# Minibinder mutations against a Leeia DUF7793 protein

The target is a DUF7793 domain-containing protein from Leeia, and the sequence used may cover just one domain.

Target sequence: MRPRVWLGADGIVRVDHGNDPLITLEDIQWAVTRQQELADCPCPVIVFGSGRPSVPPEVKRYLSGPALCGVTSALAYVLEGWYLHHLFRLSLLYNRPQIPCFAFSNEPDAVAWLQRYLTPPARQAG

Starting binder, 65 residues: VFFDEDFEKLLAAALYYVELGLAGQSDEAFDAFMEKEAGEPYRAMSEEERRRFREAVRRYARENA

Folding the sequences together gives this model.
Amino acid sequence: MRPRVWLGADGIVRVDHGNDPLITLEDIQWAVTRQQELADCPCPVIVFGSGRPSVPPEVKRYLSGPALCGVTSALAYVLEGWYLHHLFRLSLLYNRPQIPCFAFSNEPDAVAWLQRYLTPPARQAG
Amino acid sequence: VFFDEDFEKLLAAALYYVELGLAGQSDEAFDAFMEKEAGEPYRAMSEEERRRFREAVRRYARENA
């Protein structure tokens, strides 16, 4: 199932895979294409998730590769529930990502953390 | 970050180990626990992979104590 992808008014791209997603390579590639259409990249991204995602090996390789890392300045996960949140925290310690990544329990905290990765508006006088 | 089912089993067992307060025990005790609780996914890990995983779990335990 394809994720929802949108650009927030704050300049942060959001990706929502829904509950218990089976993540396919086609879905991730589509999401990255949408991100590039919506925002000047590299840009910060929030990924929403709940339940227990399934990620095949080819998707893991893509997520670690230059296509994602070249378009994403930082990646925040907003994860419902204690279980998923702590799984991701441990996973990030084992699979040390090339770009800044952190997991949060709510969207406001993710947005606050991502402020440092937003490019200042080129038209600050406007 | 998303997980396959085998990797999730590894993570879940390690979280349980930390919740039980066992994080200060030896590498051998951790390995035995993981072989029992995660099974084949942990038995299939190379020694280098196990070393990295044990380090990550120890860091997790320190940060989330």

The site centres on a largely hydrophobic, mostly helical stretch of the target, from Tyr83 to Arg96, with a neighbouring patch around Pro53, Val55 and Lys60. The starting binder meets it with its N-terminal loop and helices 1 and 4.

All structures here are computed, so every effect on binding is a prediction, not a measurement. Each trial applies the binder mutations in its heading to the template, meaning the best design so far.

## Trial 1: Phe7 to Asp, Phe53 to Leu, Glu63 to Arg

Predicted affinity is lower, and the starting design remains the template. The variant has no reliable pose. In the template, Phe7 (helix 1) and Phe53 (helix 4) both rest against target Tyr94, while Glu63 only grazes target Leu93. Removing both rings and adding a charge beside Tyr94 is a plausible cause.

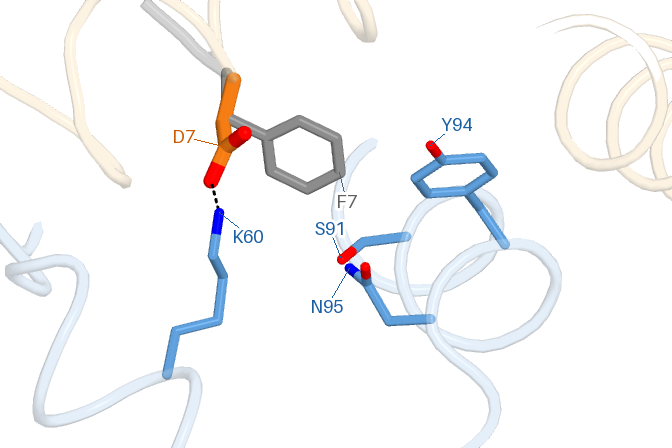
Binder Phe7 to Asp near target Ser91 and Tyr94, with the old side chain gray, the new one orange and target residues blue. Only one of the repeated predictions is pictured each time, with dashes for its possible hydrogen bonds; only those that persist from model to model count as bonds in the text.

## Trial 2: Phe3 to Leu, Glu37 to Lys, Arg59 to Glu

Predicted affinity is about the same, so the template stays. In the binder's loop, Phe3 covers target Leu87, Phe88 and Ser91, whereas leucine reaches only Leu87. On helix 4, Glu59 turns a like-charge encounter with target Arg96 into a salt bridge. The loss and gain may cancel. Binder position 37 makes no lasting contact either way.

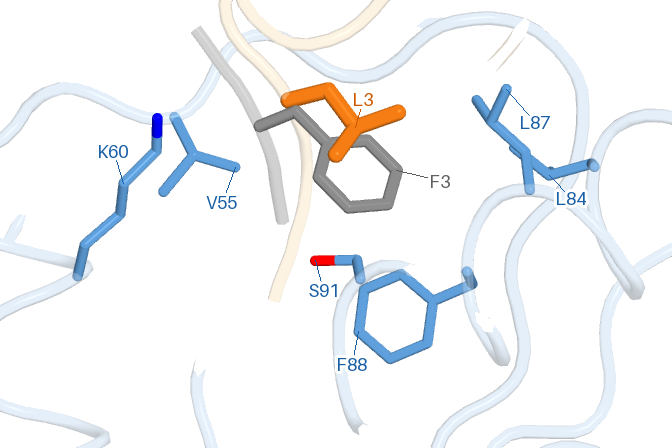
Binder Phe3 to Leu beside target Leu87, Phe88 and Ser91.

## Trial 3: Glu19 to Leu, Tyr60 to Leu

The modelled interaction is essentially unchanged, and neither mutation is kept. On helix 4, Leu60 gives up tyrosine's hydrogen bond to target His86 but lies against target Arg89 and Leu90. Binder Asn64 now bonds to His86, perhaps compensating. Position 19, on helix 1, touches target Trp82 with either side chain.

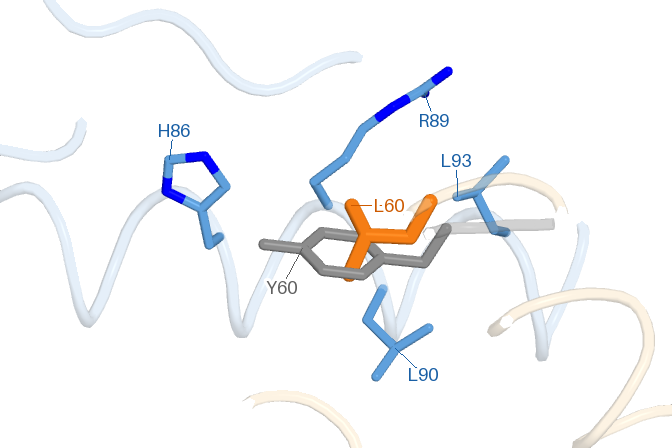
Binder Tyr60 to Leu among target His86, Arg89, Leu90 and Leu93.

## Trial 4: Phe3 to Tyr, Tyr60 to Asp, Asn64 to Asp

These mutations are predicted to impair binding severely and are dropped. No dependable pose emerges. Tyr3 would bring a hydroxyl toward target Leu87 and Phe88, and Asp60 would replace a ring lying on target Leu90 with a short, charged group. Either could be costly, since burying polar atoms strips them of water. The original Asn64 has only marginal contact.

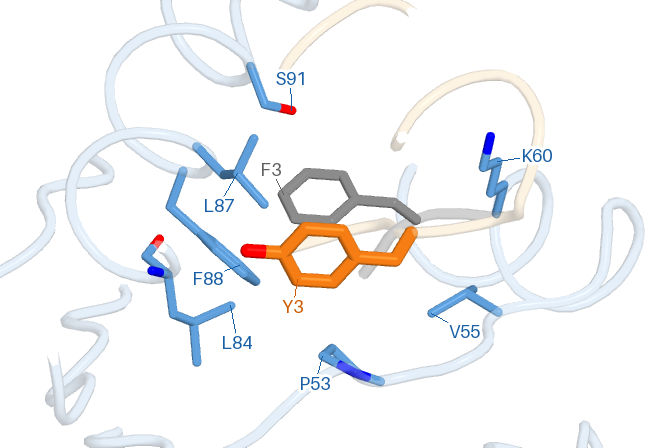
Binder Phe3 to Tyr, overlaid on the template's pose, near target Leu84, Leu87 and Phe88.

## Trial 5: Phe2 to His, Phe3 to Met, Leu11 to Asn

Predicted affinity is far lower, leaving the template as it is. The model cannot place this variant with confidence. Binder Phe2 normally sits against target Ile23, Pro53, Val55 and Leu63, and binder Leu11, on helix 1, against target Leu87, Leu90 and Ser91. Histidine and asparagine probably suit these oily surfaces poorly, and the Phe3 ring disappears too.

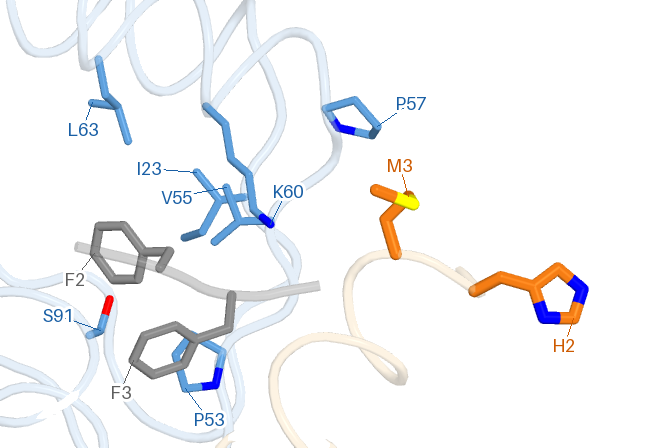
Binder Phe2 to His and Phe3 to Met, overlaid on the template's pose, near target Ile23, Pro53, Val55 and Ser91.

## Trial 6: Val1 to Ser, Phe2 to Leu

The modelled interaction gets stronger, and this variant becomes the template. The binder's N-terminus rearranges. Val1 had lain on target Phe88 and Leu92, with a backbone hydrogen bond to target Tyr77, whereas Ser1 brushes the target's Pro53 to Val55 loop. Leu2 leaves the phenylalanine's site, settles on target Leu84 and Phe88, and forms a backbone hydrogen bond to target Lys60. This seating apparently outweighs the loss of binder Asp4's salt bridge to that lysine and binder Glu8's hydrogen bond to target Tyr83.

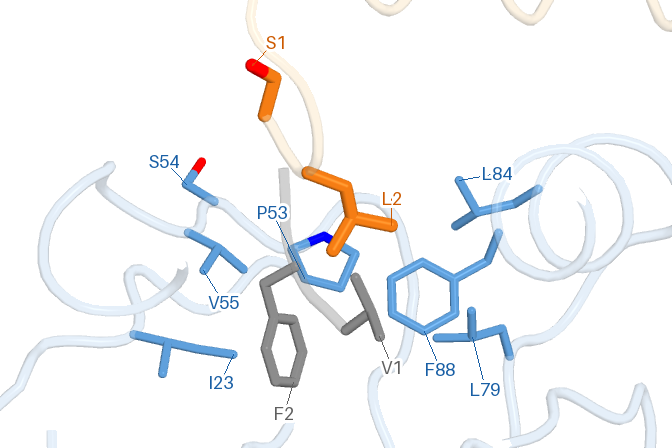
Binder Val1 to Ser and Phe2 to Leu near target Pro53, Val55, Leu84 and Phe88.

## Trial 7: Arg59 to Glu, Tyr60 to Leu, Glu63 to Met

This set is predicted to improve binding and is carried forward. Met63 packs against target Leu93 and Phe102, which glutamate hardly reached. Leu60 trades target His86 for Leu93, and Glu59 removes the positive charge near target Arg96. Binder Arg52 also gains a hydrogen bond to target Asn95, while binder Asn64 loses one to target Arg89. Better hydrophobic cover of Leu93 is a likely explanation. Glu59 and Leu60 appeared earlier in neutral trials, which hints at Met63 without isolating it.

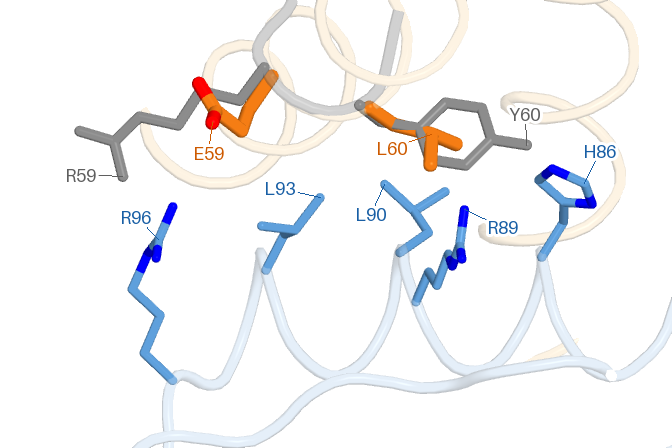
Binder Arg59 to Glu and Tyr60 to Leu beside target Leu90, Leu93 and Arg96.

## Trial 8: Ala12 to Tyr, Glu49 to Ile, Arg52 to Ile

The modelled interaction gets much weaker, so the template is unchanged. There is no trustworthy pose. Binder Arg52, on helix 4, lies along target Tyr94 and hydrogen-bonds to its backbone and to Asn95, bonds an isoleucine side chain cannot make. Ala12 and Glu49 scarcely meet the target, although tyrosine at 12 might crowd target Tyr83 and Leu87.

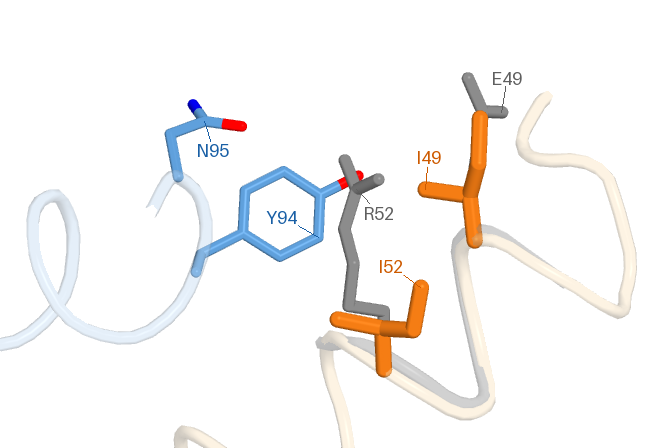
Binder Glu49 to Ile and Arg52 to Ile, overlaid on the template's pose, near target Tyr94 and Asn95.

## Trial 9: Ser1 to Ala, Leu11 to Ala, Phe53 to Met

Predicted affinity is lower, and the mutations are set aside. Ala11 is too short to reproduce leucine's packing on target Leu87, Leu90 and Ser91. In the current template, Ser1 makes backbone hydrogen bonds with target Ser54 and Val55, and Leu2 with target Pro53, all of which the variant loses. Met53 keeps target Tyr94 and adds Leu90, so the other mutations seem likelier causes.

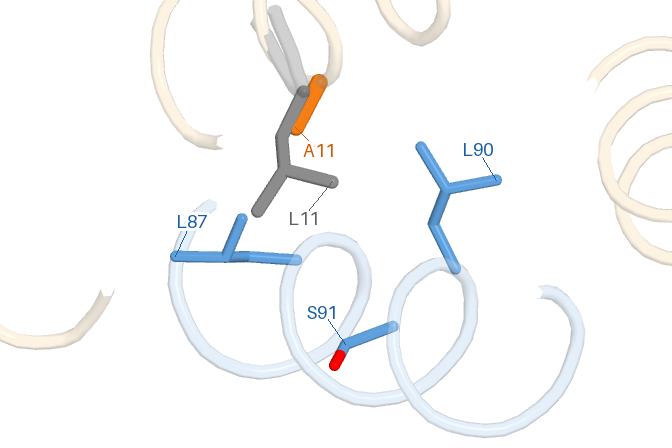
Binder Leu11 to Ala facing target Leu87, Leu90 and Ser91.

## Trial 10: Glu8 to Lys, Leu60 to Phe

This pair is predicted to impair binding greatly and is not kept. Phe60 retains leucine's partners and adds target His86, while position 8, on helix 1, stays marginal despite its reversed charge. Elsewhere, binder Ser1 loses its bond to target Val55, and binder Glu19 leaves target Trp82. The contacts do not explain so large a drop.

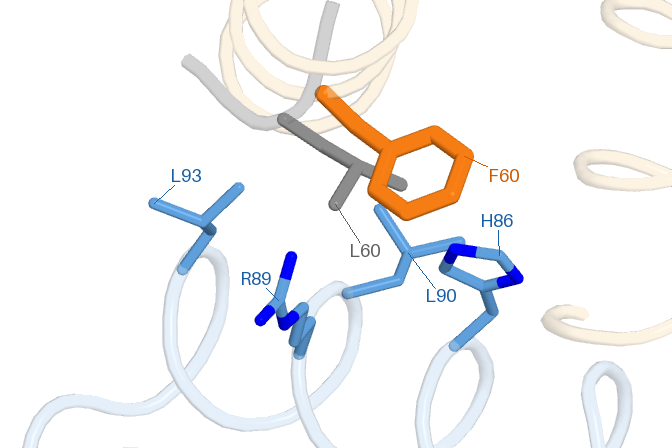
Binder Leu60 to Phe against target His86, Arg89, Leu90 and Leu93.

## Trial 11: Leu2 to Ile, Ala56 to Asp, Leu60 to Phe

Predicted affinity is again far lower, and the template stands. The variant's placement is uncertain. Ala56, on helix 4, fits against target Leu93 and Tyr94, where aspartate would probably bury a charge. Isoleucine branches next to the backbone and might disturb the bonds Leu2 makes with target Pro53 and Lys60. Phe60 may also contribute.

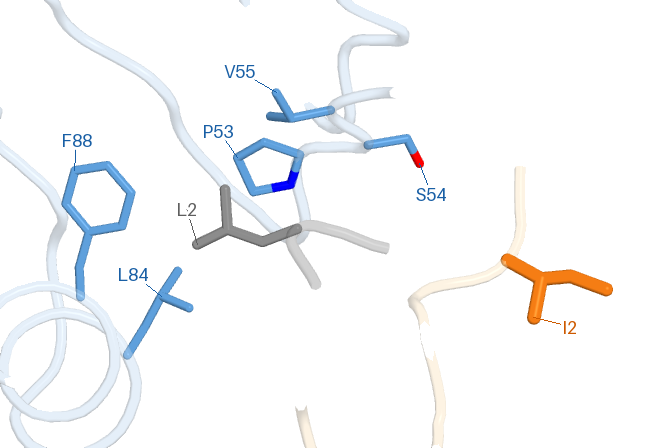
Binder Leu2 to Ile, overlaid on the template's pose, near target Pro53, Val55, Leu84 and Phe88.

## Trial 12: Phe7 to Trp, Glu59 to Tyr, Leu60 to Trp

The modelled interaction gets far weaker, and nothing is adopted. No convincing pose is found. Each mutation enlarges a side chain already touching the target: Phe7 at target Ser91 and Tyr94, and Glu59 and Leu60 around target Leu93. Their combined bulk may prevent a close fit.

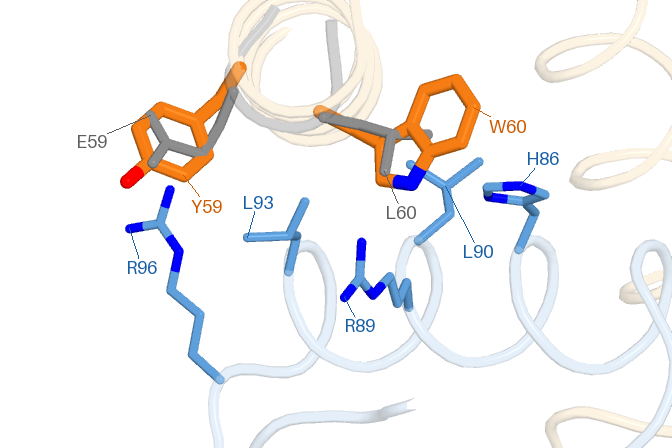
Binder Glu59 to Tyr and Leu60 to Trp near target Arg89, Leu93 and Arg96.

## Trial 13: Ala14 to Ile, Met45 to Arg, Asn64 to Tyr

Predicted affinity is much lower, so the template remains. The model offers no reliable pose. Arg45 puts a charge where a loop methionine lies on target Tyr94, and Ile14 adds bulk to helix 1 near target Leu90. Asn64, on helix 4, only skims target His86 and Arg89. This trial alone cannot separate the effects.

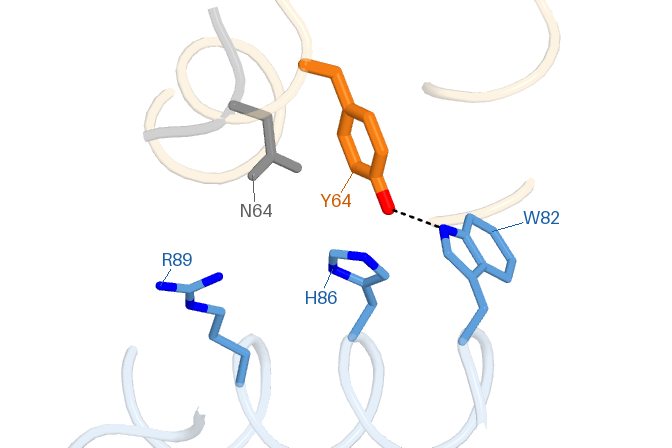
Binder Asn64 to Tyr near target Trp82, His86 and Arg89.

## Trial 14: Glu19 to Leu, Ala44 to Glu, Asn64 to Tyr

Here predicted affinity is higher, and the variant becomes the template. Tyr64 stretches further than asparagine, packing on target His86 and hydrogen-bonding to both His86 and Arg89. Leu19 gives up glutamate's contact with target Trp82, and position 44, on helix 3, has no stable partner before or after. Tyr64 is therefore the likeliest contributor, suggesting that its companions caused the drop in trial 13.

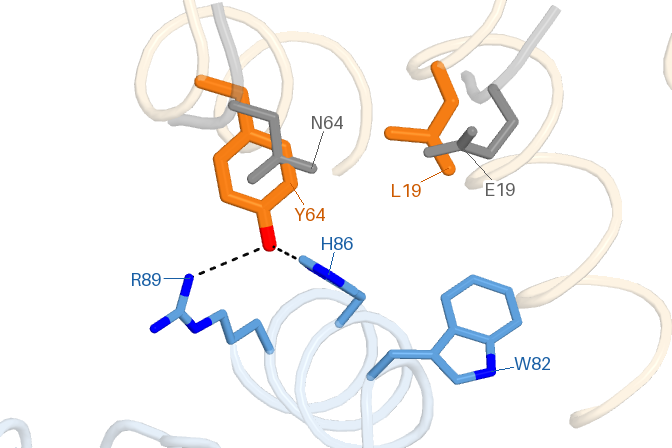
Binder Glu19 to Leu and Asn64 to Tyr near target Trp82, His86 and Arg89.

## Trial 15: Ser1 to Val, Glu37 to Lys, Tyr64 to Asn

These changes are predicted to impair binding sharply and are discarded. Val1 lacks Ser1's backbone bonds to target Ser54 and Val55, and binder Leu2 loses its bond to target Pro53. Asn64 forfeits the hydrogen bonds to target His86 and Arg89, while position 37 stays off the interface. Loosening both ends of the binder probably explains the result.

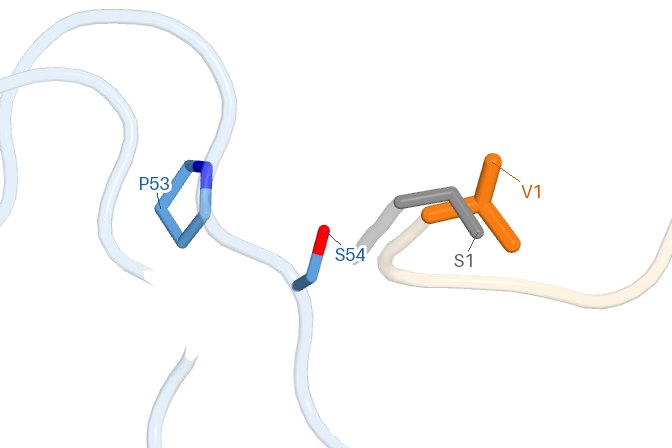
Binder Ser1 to Val beside target Pro53 and Ser54.

## Trial 16: Phe3 to Tyr, Leu11 to Ile, Ala56 to Val

The modelled interaction gets much weaker, and the template is retained. The pose is unresolved. Tyr3 again brings a hydroxyl toward target Leu87 and Phe88. Ile11 and Val56 remain hydrophobic, but branching near the backbone suits helices less well and may spoil their fit against target Leu90 and Tyr94, respectively.

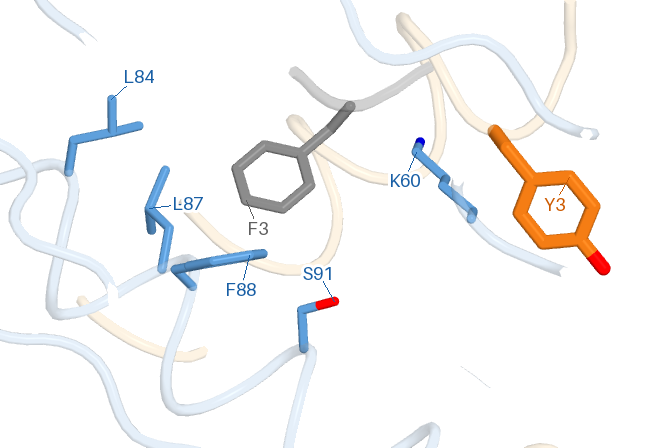
Binder Phe3 to Tyr, overlaid on the template's pose, near target Leu87, Phe88 and Ser91.

## The resulting design

The best design comes from trial 14 and combines the mutations of trials 6, 7 and 14. Its interface is modelled with confidence, and its predicted affinity is far higher than the starting binder's.

Final sequence: SLFDEDFEKLLAAALYYVLLGLAGQSDEAFDAFMEKEAGEPYREMSEEERRRFREAVRELARMYA

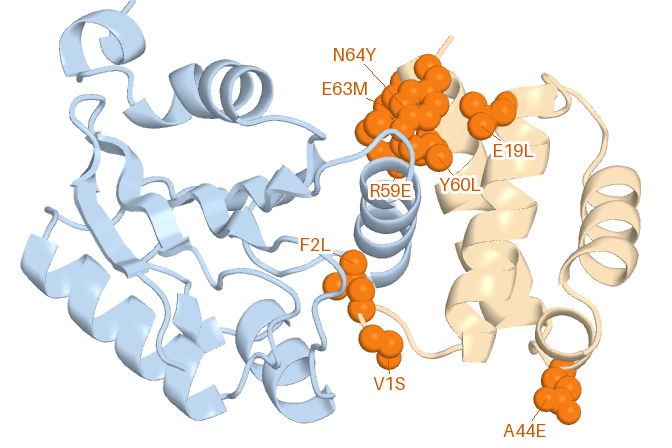
The final complex, with the target pale blue, the binder pale orange and side chains that differ from the start as orange spheres.

## What this target wants

The predictions favor closely fitted hydrophobic side chains along the target's helical stretch. Binder Phe3, Leu11 and Leu15 cover target Leu87, while binder Phe7, Phe53 and a small Ala56 surround target Tyr94. Binder Val57 and Leu60 meet target Leu90, and binder Met63 spans target Leu93 and Phe102.

Around this core, the models favor specific polar pairings. Binder Ser1 and Leu2 make backbone bonds to the target's Pro53 to Val55 loop. Binder Arg52 bonds to target Tyr94, binder Glu59 pairs with target Arg96, and binder Tyr64 reaches target His86 and Arg89.

Because mutations come in groups, the cautions are inferences. The predictions argue against polar or charged groups at binder positions 2, 3, 7, 11 and 56, against shortening or reshaping Leu11, against replacing Leu60 with Phe or Trp, and against giving up the hydrogen bonds at either end of the binder.